Our target was a YolD-like protein from Campylobacter. The site was a helical surface where acidic and hydrophobic side chains sat together, bordered by loops.

The target sequence: MKNDRAKIFSSFNPLSTLSKALREQERQASQKLEIDEAKAYENLEILSTLKPGDNISLTYHDGFDCIHLSGLTTQINLKLQKINIAKTEINFNDIYDITKNS

The starting antibody Fv: VH: QVQLLQGGAGLLKPSETLSLTCAVYGGSLSNLVISWIRQPPGKGLEWIGEIKHDGSTNYNPSLESRISISVDTSKNQVFLRVRFVTAADTAVYFCSGALGRSGRLHILTIWGQGTMVTVSS VL: DIVMTQSPLSLPVTPGEPASISCRSSQSLGAEYTPGRLVWYLQKPGQAPHLLIYLGELLHSGVPGRFSGSGSGTDFTLKISRVEVEDVGVYYCMQTLQLPLTFGQGTKLEIK

Predicted complex (target, then binder):
Amino acid sequence: MKNDRAKIFSSFNPLSTLSKALREQERQASQKLEIDEAKAYENLEILSTLKPGDNISLTYHDGFDCIHLSGLTTQINLKLQKINIAKTEINFNDIYDITKNS
Amino acid sequence: QVQLLQGGAGLLKPSETLSLTCAVYGGSLSNLVISWIRQPPGKGLEWIGEIKHDGSTNYNPSLESRISISVDTSKNQVFLRVRFVTAADTAVYFCSGALGRSGRLHILTIWGQGTMVTVSS
Amino acid sequence: DIVMTQSPLSLPVTPGEPASISCRSSQSLGAEYTPGRLVWYLQKPGQAPHLLIYLGELLHSGVPGRFSGSGSGTDFTLKISRVEVEDVGVYYCMQTLQLPLTFGQGTKLEIK
Repeated sequence: MKNDRAKIFSSFNPLSTLSKALREQERQASQKLEIDEAKAYENLEILSTLKPGDNISLTYHDGFDCIHLSGLTTQINLKLQKINIAKTEINFNDIYDITKNS
Repeated sequence: QVQLLQGGAGLLKPSETLSLTCAVYGGSLSNLVISWIRQPPGKGLEWIGEIKHDGSTNYNPSLESRISISVDTSKNQVFLRVRFVTAADTAVYFCSGALGRSGRLHILTIWGQGTMVTVSS
Repeated sequence: DIVMTQSPLSLPVTPGEPASISCRSSQSLGAEYTPGRLVWYLQKPGQAPHLLIYLGELLHSGVPGRFSGSGSGTDFTLKISRVEVEDVGVYYCMQTLQLPLTFGQGTKLEIK
């Protein structure tokens, strides 16, 4: 009974680390899929109020990477569902989150 | 996919209280603003009011004194009550949902099947 | 309350031909930099209304491309480039600028 302390500690650490990594990978994939519809309408509430010169912050997917961008809106086209911040053009469908900066 | 299922149907007498249920399936009330809309037979649509998941409401001023909209978030259900009904309240009643927590655009994307309510003498 | 007026109220159409429905509001539903706060619905016989177009011109997912919306200020138009038999029903515009939400009277599209 007194001599098995090493077993307890060794089994505790490796399983926790692997389980953590697996949950993190699943979370990333779920996160990308779960926020599409209701969040898209919440983002559209903001996007439909924007005009050139509004200061905004947004997070979007540029193909493989999640990018955070802040700056002044230079163009917005609701029909084409595109927004420009400086020289960056972003499709509405790629936006995860958007806020107006005060 | 989010669906709205309406409960109840009714033959009511004048002065009774109309009570209707709208249940949300495949999603959470926290992502919807629920409206009630009615349509008298062969006629157009009239917006009755709305409720958010936090229980806050907005009512059509034409009906405000007689209506109550409430929510039970634990059951994912919304309720409409209309007091002192008359023949003029005979209509199909729809619940409808705007996606998003605030629903400020009022884009009613999801509709229940409708409930026919008849108020007879 | 914002009054919404549709025309025509009855629209008989031959399949394959275009159709156009007008919706007029008693006050402007949008400004120079804001979209028109207007939605179009179709109510097929025996069904609840379903969304066609929002913010005056945006096509809802799954709606056929023969449908289009246009307009600004107080004047909005729904167009169907080639009417099909499944397009039969009552078309409603609804303003979303302010409460109470208000609908047009409806336009009944029929096959003649």

Binder residues carry HC or LC for the heavy or light chain, unprefixed residues are the target's, and numbering is sequential along each chain. Every structure and effect on binding here was computed from a predicted interface, and none was measured.

Initially, the third heavy-chain loop, CDR-H3, lay against Y41, E42, L44 and E45, while the light chain reached L44, S48 and the adjoining loops.

The first candidate was HC R101K + LC G30S. The CDR-H3 arginine had made a salt bridge and a backbone hydrogen bond with E42; the CDR-L1 glycine had no lasting contact. The predicted effect on binding was an improvement, and both edits were kept. Lysine retained only the backbone bond and serine added no contact, leaving the gain unexplained.

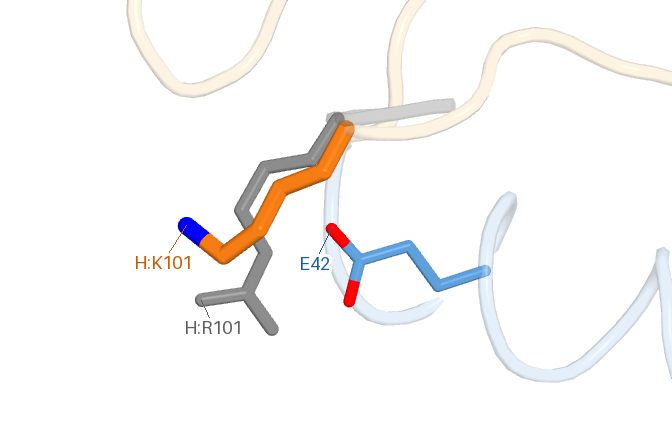
HC R101K is shown near E42, with the old side chain gray, the new one orange and target residues blue. Here and below, any dashes link polar atoms that lie close in one sampled model; a bond that most other predictions lack is treated as absent in the text.

Next, HC L99F replaced a CDR-H3 leucine resting against E37, A38 and Y41. It improved predicted affinity and was carried forward. Phenylalanine touched A38 and Y41, while the backbones of HC K101 and HC S102 gained hydrogen bonds to E45, the former leaving E42. The larger ring may have seated the loop better around E45.

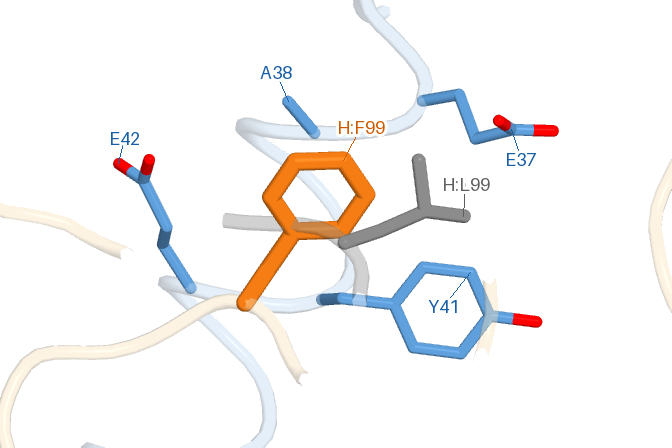
HC L99F is shown with E37, A38, Y41 and E42.

HC I107K + LC L58N changed a CDR-H3 isoleucine on Y41 and a CDR-L2 leucine on Q81. What this did to modelled binding was weaken it greatly. No reliable placement emerged, perhaps because polar side chains replaced hydrophobic packing.

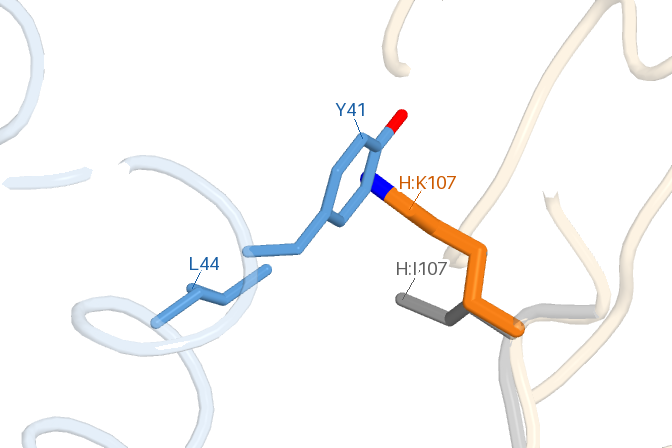
HC I107K is overlaid near Y41 and L44.

In HC K101N + LC P35Q, the lysine's backbone had bonded to E45, and the CDR-L1 proline had touched L78. Affinity was expected to fall sharply. Asparagine kept the bond, but glutamine left L78, and HC R104 lost its bond to the backbone of S48. Losing proline's rigid, nonpolar ring was one plausible cause.

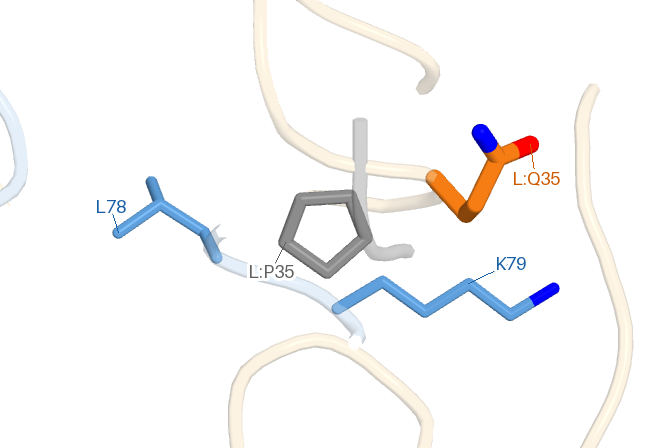
LC P35Q appears beside L78 and K79.

HC K101Y + HC S102A + HC T109D altered two hydrogen-bond partners of E45 and a CDR-H3 threonine on Y41. Relative to the best design so far, it was predicted to strongly disfavor complex formation. The binder's position became uncertain. Alanine lacked serine's hydroxyl for E45, and aspartate may have suited an aromatic neighbor poorly.

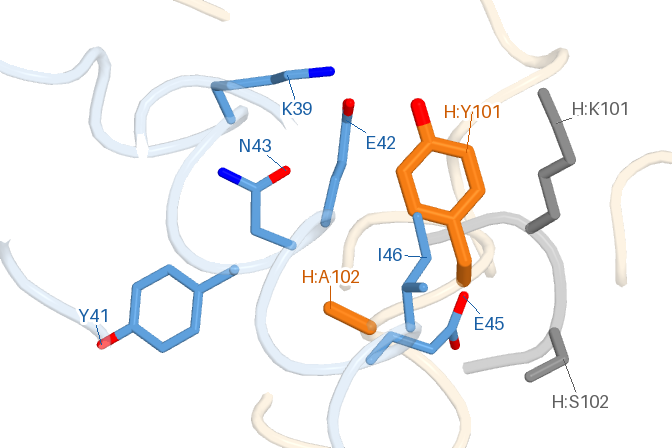
HC K101Y + HC S102A is overlaid near Y41, E42 and E45.

HC G100A + HC S102L + HC G103H enlarged three small CDR-H3 residues, the first grazing E42 and E45, the others hydrogen-bonded to E45. The computed effect was a large reduction in binding. No dependable complex appeared, suggesting limited room in this turn.

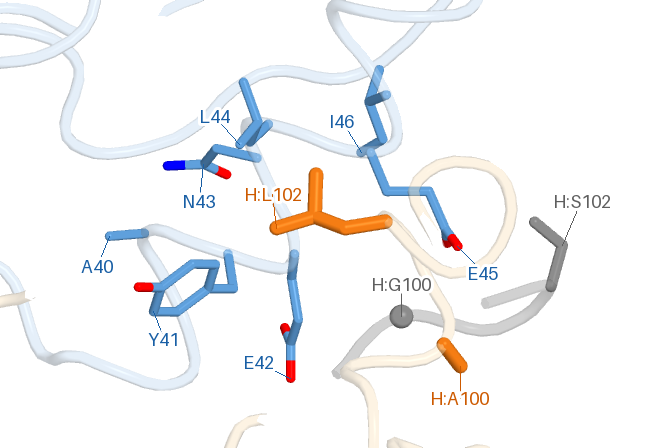
HC G100A + HC S102L is overlaid beside E42 and E45.

Then came HC N31Y + HC G103R + HC R104T. The CDR-H1 asparagine had touched E42, the glycine E45, and the arginine E45, S48 and T49. The edits greatly weakened predicted affinity. HC R103 formed a salt bridge with E45, but the binder shifted, HC K101 and HC S102 lost their bonds there, and threonine only brushed it. Tyrosine met A38. Charge pairing apparently could not replace the hydrogen-bond network.

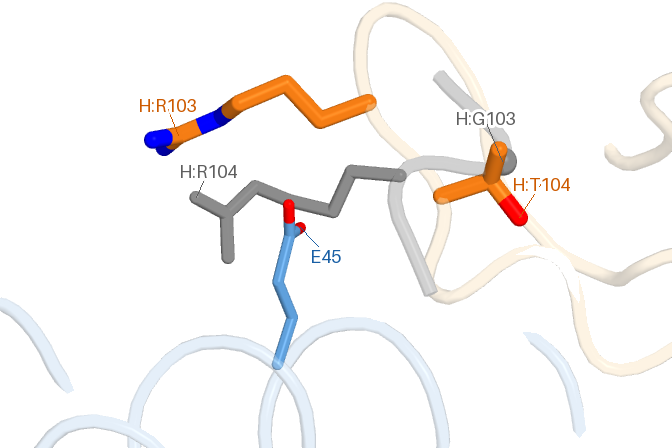
HC G103R + HC R104T is shown at E45, with the old binder superimposed.

In HC H106G + HC T109V + LC A31S, only the threonine had a steady contact, with Y41. The combination strengthened modelled binding and became the best design so far. Valine still lay against Y41, and the other two, in CDR-H3 and CDR-L1, still made no lasting contact. The contacts offered no explanation, though loop shape might have mattered.

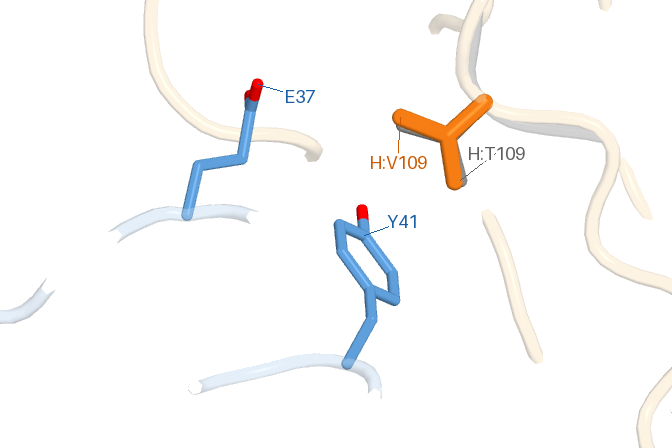
HC T109V appears with E37 and Y41.

HC G103K + HC V109Y replaced the glycine bonded to E45 and that valine on Y41. Affinity was expected to decrease steeply. The binder found no convincing position, possibly because either larger side chain crowded the helix.

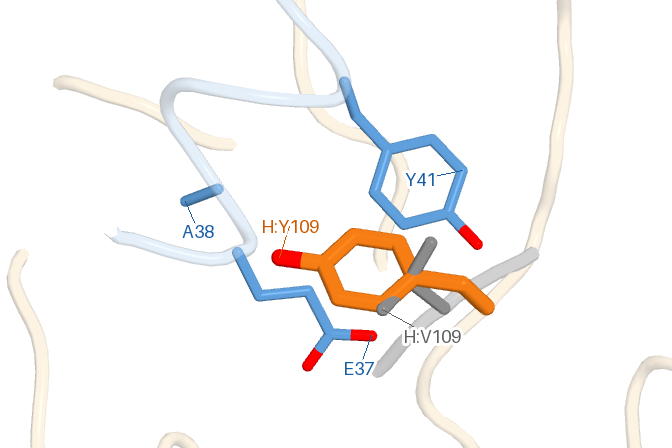
HC V109Y is shown with E37, A38 and Y41.

HC G100K alone changed the glycine skimming E42 and E45. It seemed, in the prediction, to heavily disfavor the complex. No clear placement remained, although lysine's charge complemented those glutamates. This position probably needed glycine's small size or backbone freedom.

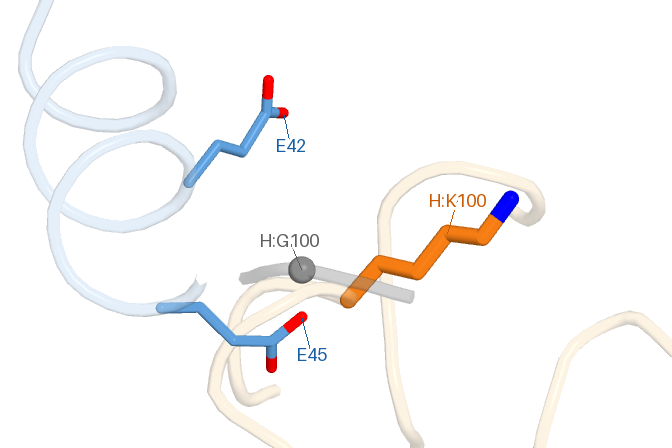
HC G100K is overlaid near E42 and E45.

LC P35D + LC Y54V replaced the proline on L78 and a framework tyrosine against Y41 and L44. The predicted effect on binding was a large loss. Aspartate traded L78 for a salt bridge with K79, and valine reached only Y41. The new charge pair apparently did not repay the lost hydrophobic packing.

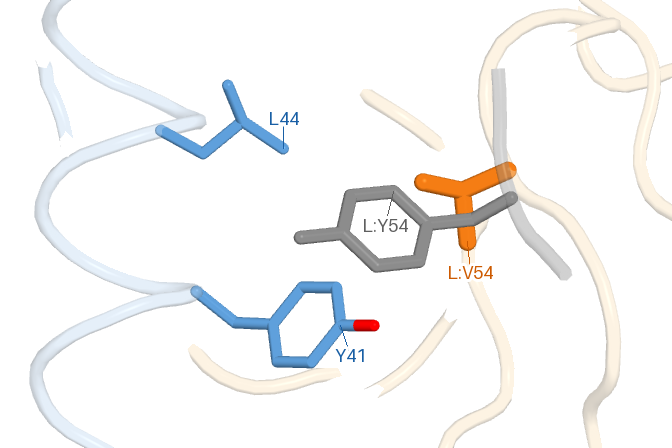
LC Y54V appears beside Y41 and L44.

HC V109T returned the valine on Y41 to threonine. This left predicted affinity about the same, and valine stayed. The similarly shaped threonine also touched Y41, suggesting that the earlier gain owed more to HC H106G, LC A31S or both.

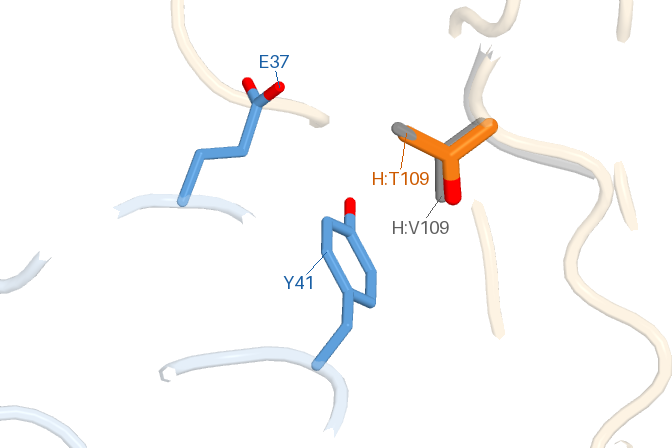
HC V109T is shown with E37 and Y41.

HC F99L + HC I107F changed the phenylalanine on A38 and Y41 and the isoleucine on Y41. Together they severely weakened computed binding. The arrangement became unreliable. Restoring leucine undid an earlier gain, and the new ring may have crowded Y41.

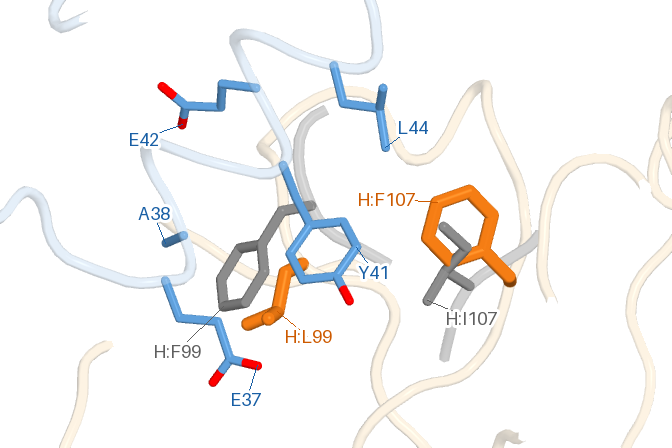
HC F99L + HC I107F appears with A38, Y41 and L44.

With HC G100L + HC I107P, the glycine near E42 and E45 went, along with the isoleucine on Y41. Affinity was expected to drop substantially. No trustworthy placement resulted; leucine's bulk or proline's constrained backbone could have distorted CDR-H3.

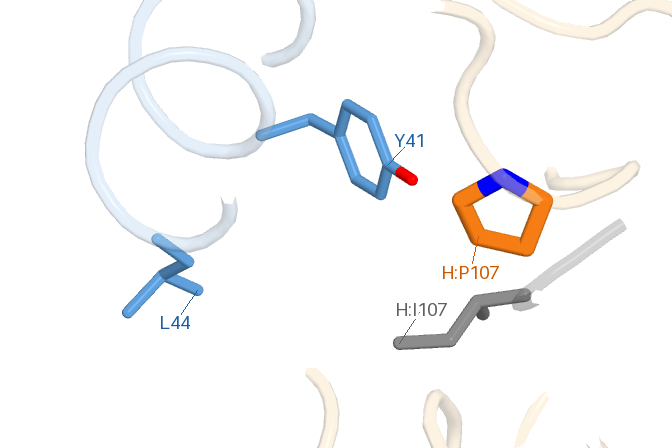
HC I107P is overlaid beside Y41 and L44.

HC F99Y + HC G100N + LC L55Y changed the ring on A38 and Y41, that same glycine, and a CDR-L2 leucine grazing L44 and Q81. Against the best design so far, modelled complex formation was much less favorable. HC Y99 hydrogen-bonded to E37, asparagine touched E45 and LC Y55 met L44, but HC G103 and HC R104 lost their backbone bonds to E45. Those bonds probably mattered more than the additions.

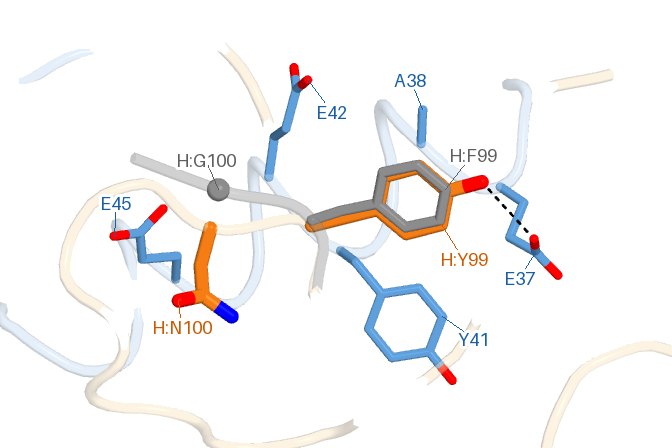
HC F99Y + HC G100N is shown with E37, Y41 and E45.

HC F99Y + HC L105K + LC Y54F altered the same ring, a CDR-H3 leucine on L44 and S48, and the tyrosine on Y41 and L44. The computed effect was a major reduction in binding. The complex was poorly defined, perhaps because lysine brought charge onto hydrophobic L44.

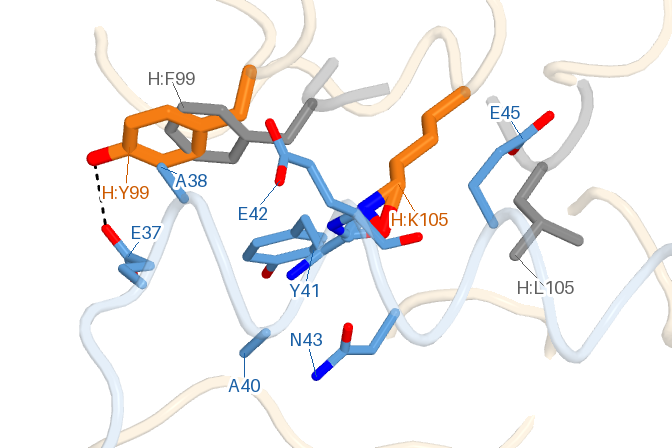
HC F99Y + HC L105K is overlaid near A38, Y41 and E45.

HC G100Y + HC G103T replaced the glycine grazing E42 and E45 and the one bonded to E45. It markedly weakened predicted affinity. Threonine kept the backbone bond and tyrosine hardly reached E45, but the binder shifted and HC R104 lost its bonds to S48. Added bulk likely displaced the loop.

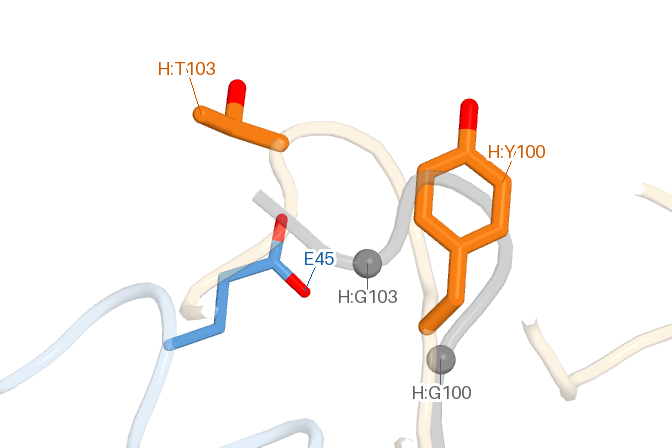
HC G100Y + HC G103T is shown at E45, with the old binder superimposed.

The overall best carried HC L99F + HC R101K + HC H106G + HC T109V + LC G30S + LC A31S. It was predicted to bind far better than the start, with a confidently modelled interface.

Its sequence: VH: QVQLLQGGAGLLKPSETLSLTCAVYGGSLSNLVISWIRQPPGKGLEWIGEIKHDGSTNYNPSLESRISISVDTSKNQVFLRVRFVTAADTAVYFCSGAFGKSGRLGILVIWGQGTMVTVSS VL: DIVMTQSPLSLPVTPGEPASISCRSSQSLSSEYTPGRLVWYLQKPGQAPHLLIYLGELLHSGVPGRFSGSGSGTDFTLKISRVEVEDVGVYYCMQTLQLPLTFGQGTKLEIK

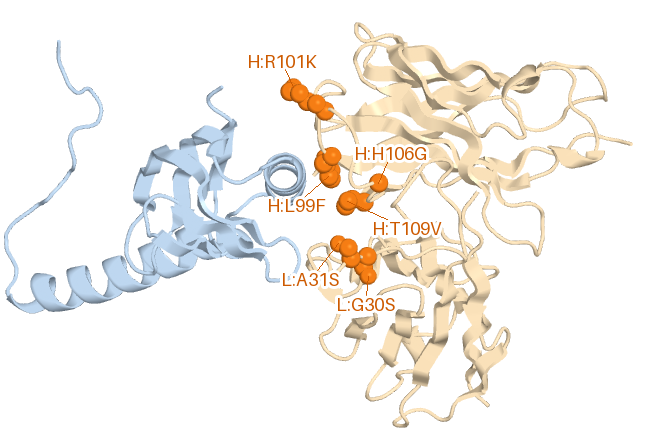
The whole complex shows the target in pale blue, the binder in pale orange and the changed side chains as orange spheres.

So what did this target want? The predictions favored a compact turn offering E45 backbone hydrogen bonds from HC K101 through HC R104, plus the hydroxyl of HC S102, with the long HC R104 also reaching S48 and T49. They favored aromatic HC F99 on A38 and Y41, and aliphatic HC L105 and HC I107, with aromatic LC Y54, covering L44 and Y41. Valine or threonine served at HC 109. Around the edge, LC P35 met L78, LC L58 met Q81, and LC H60 hydrogen-bonded to E37 and Y41.

The predictions disfavored enlarging HC G100 or HC G103, putting charge into the hydrophobic patch, and trading packing or backbone bonds for salt bridges. Of those warnings, only the one for HC G100 rested on an isolated edit; the others were inferred from combinations.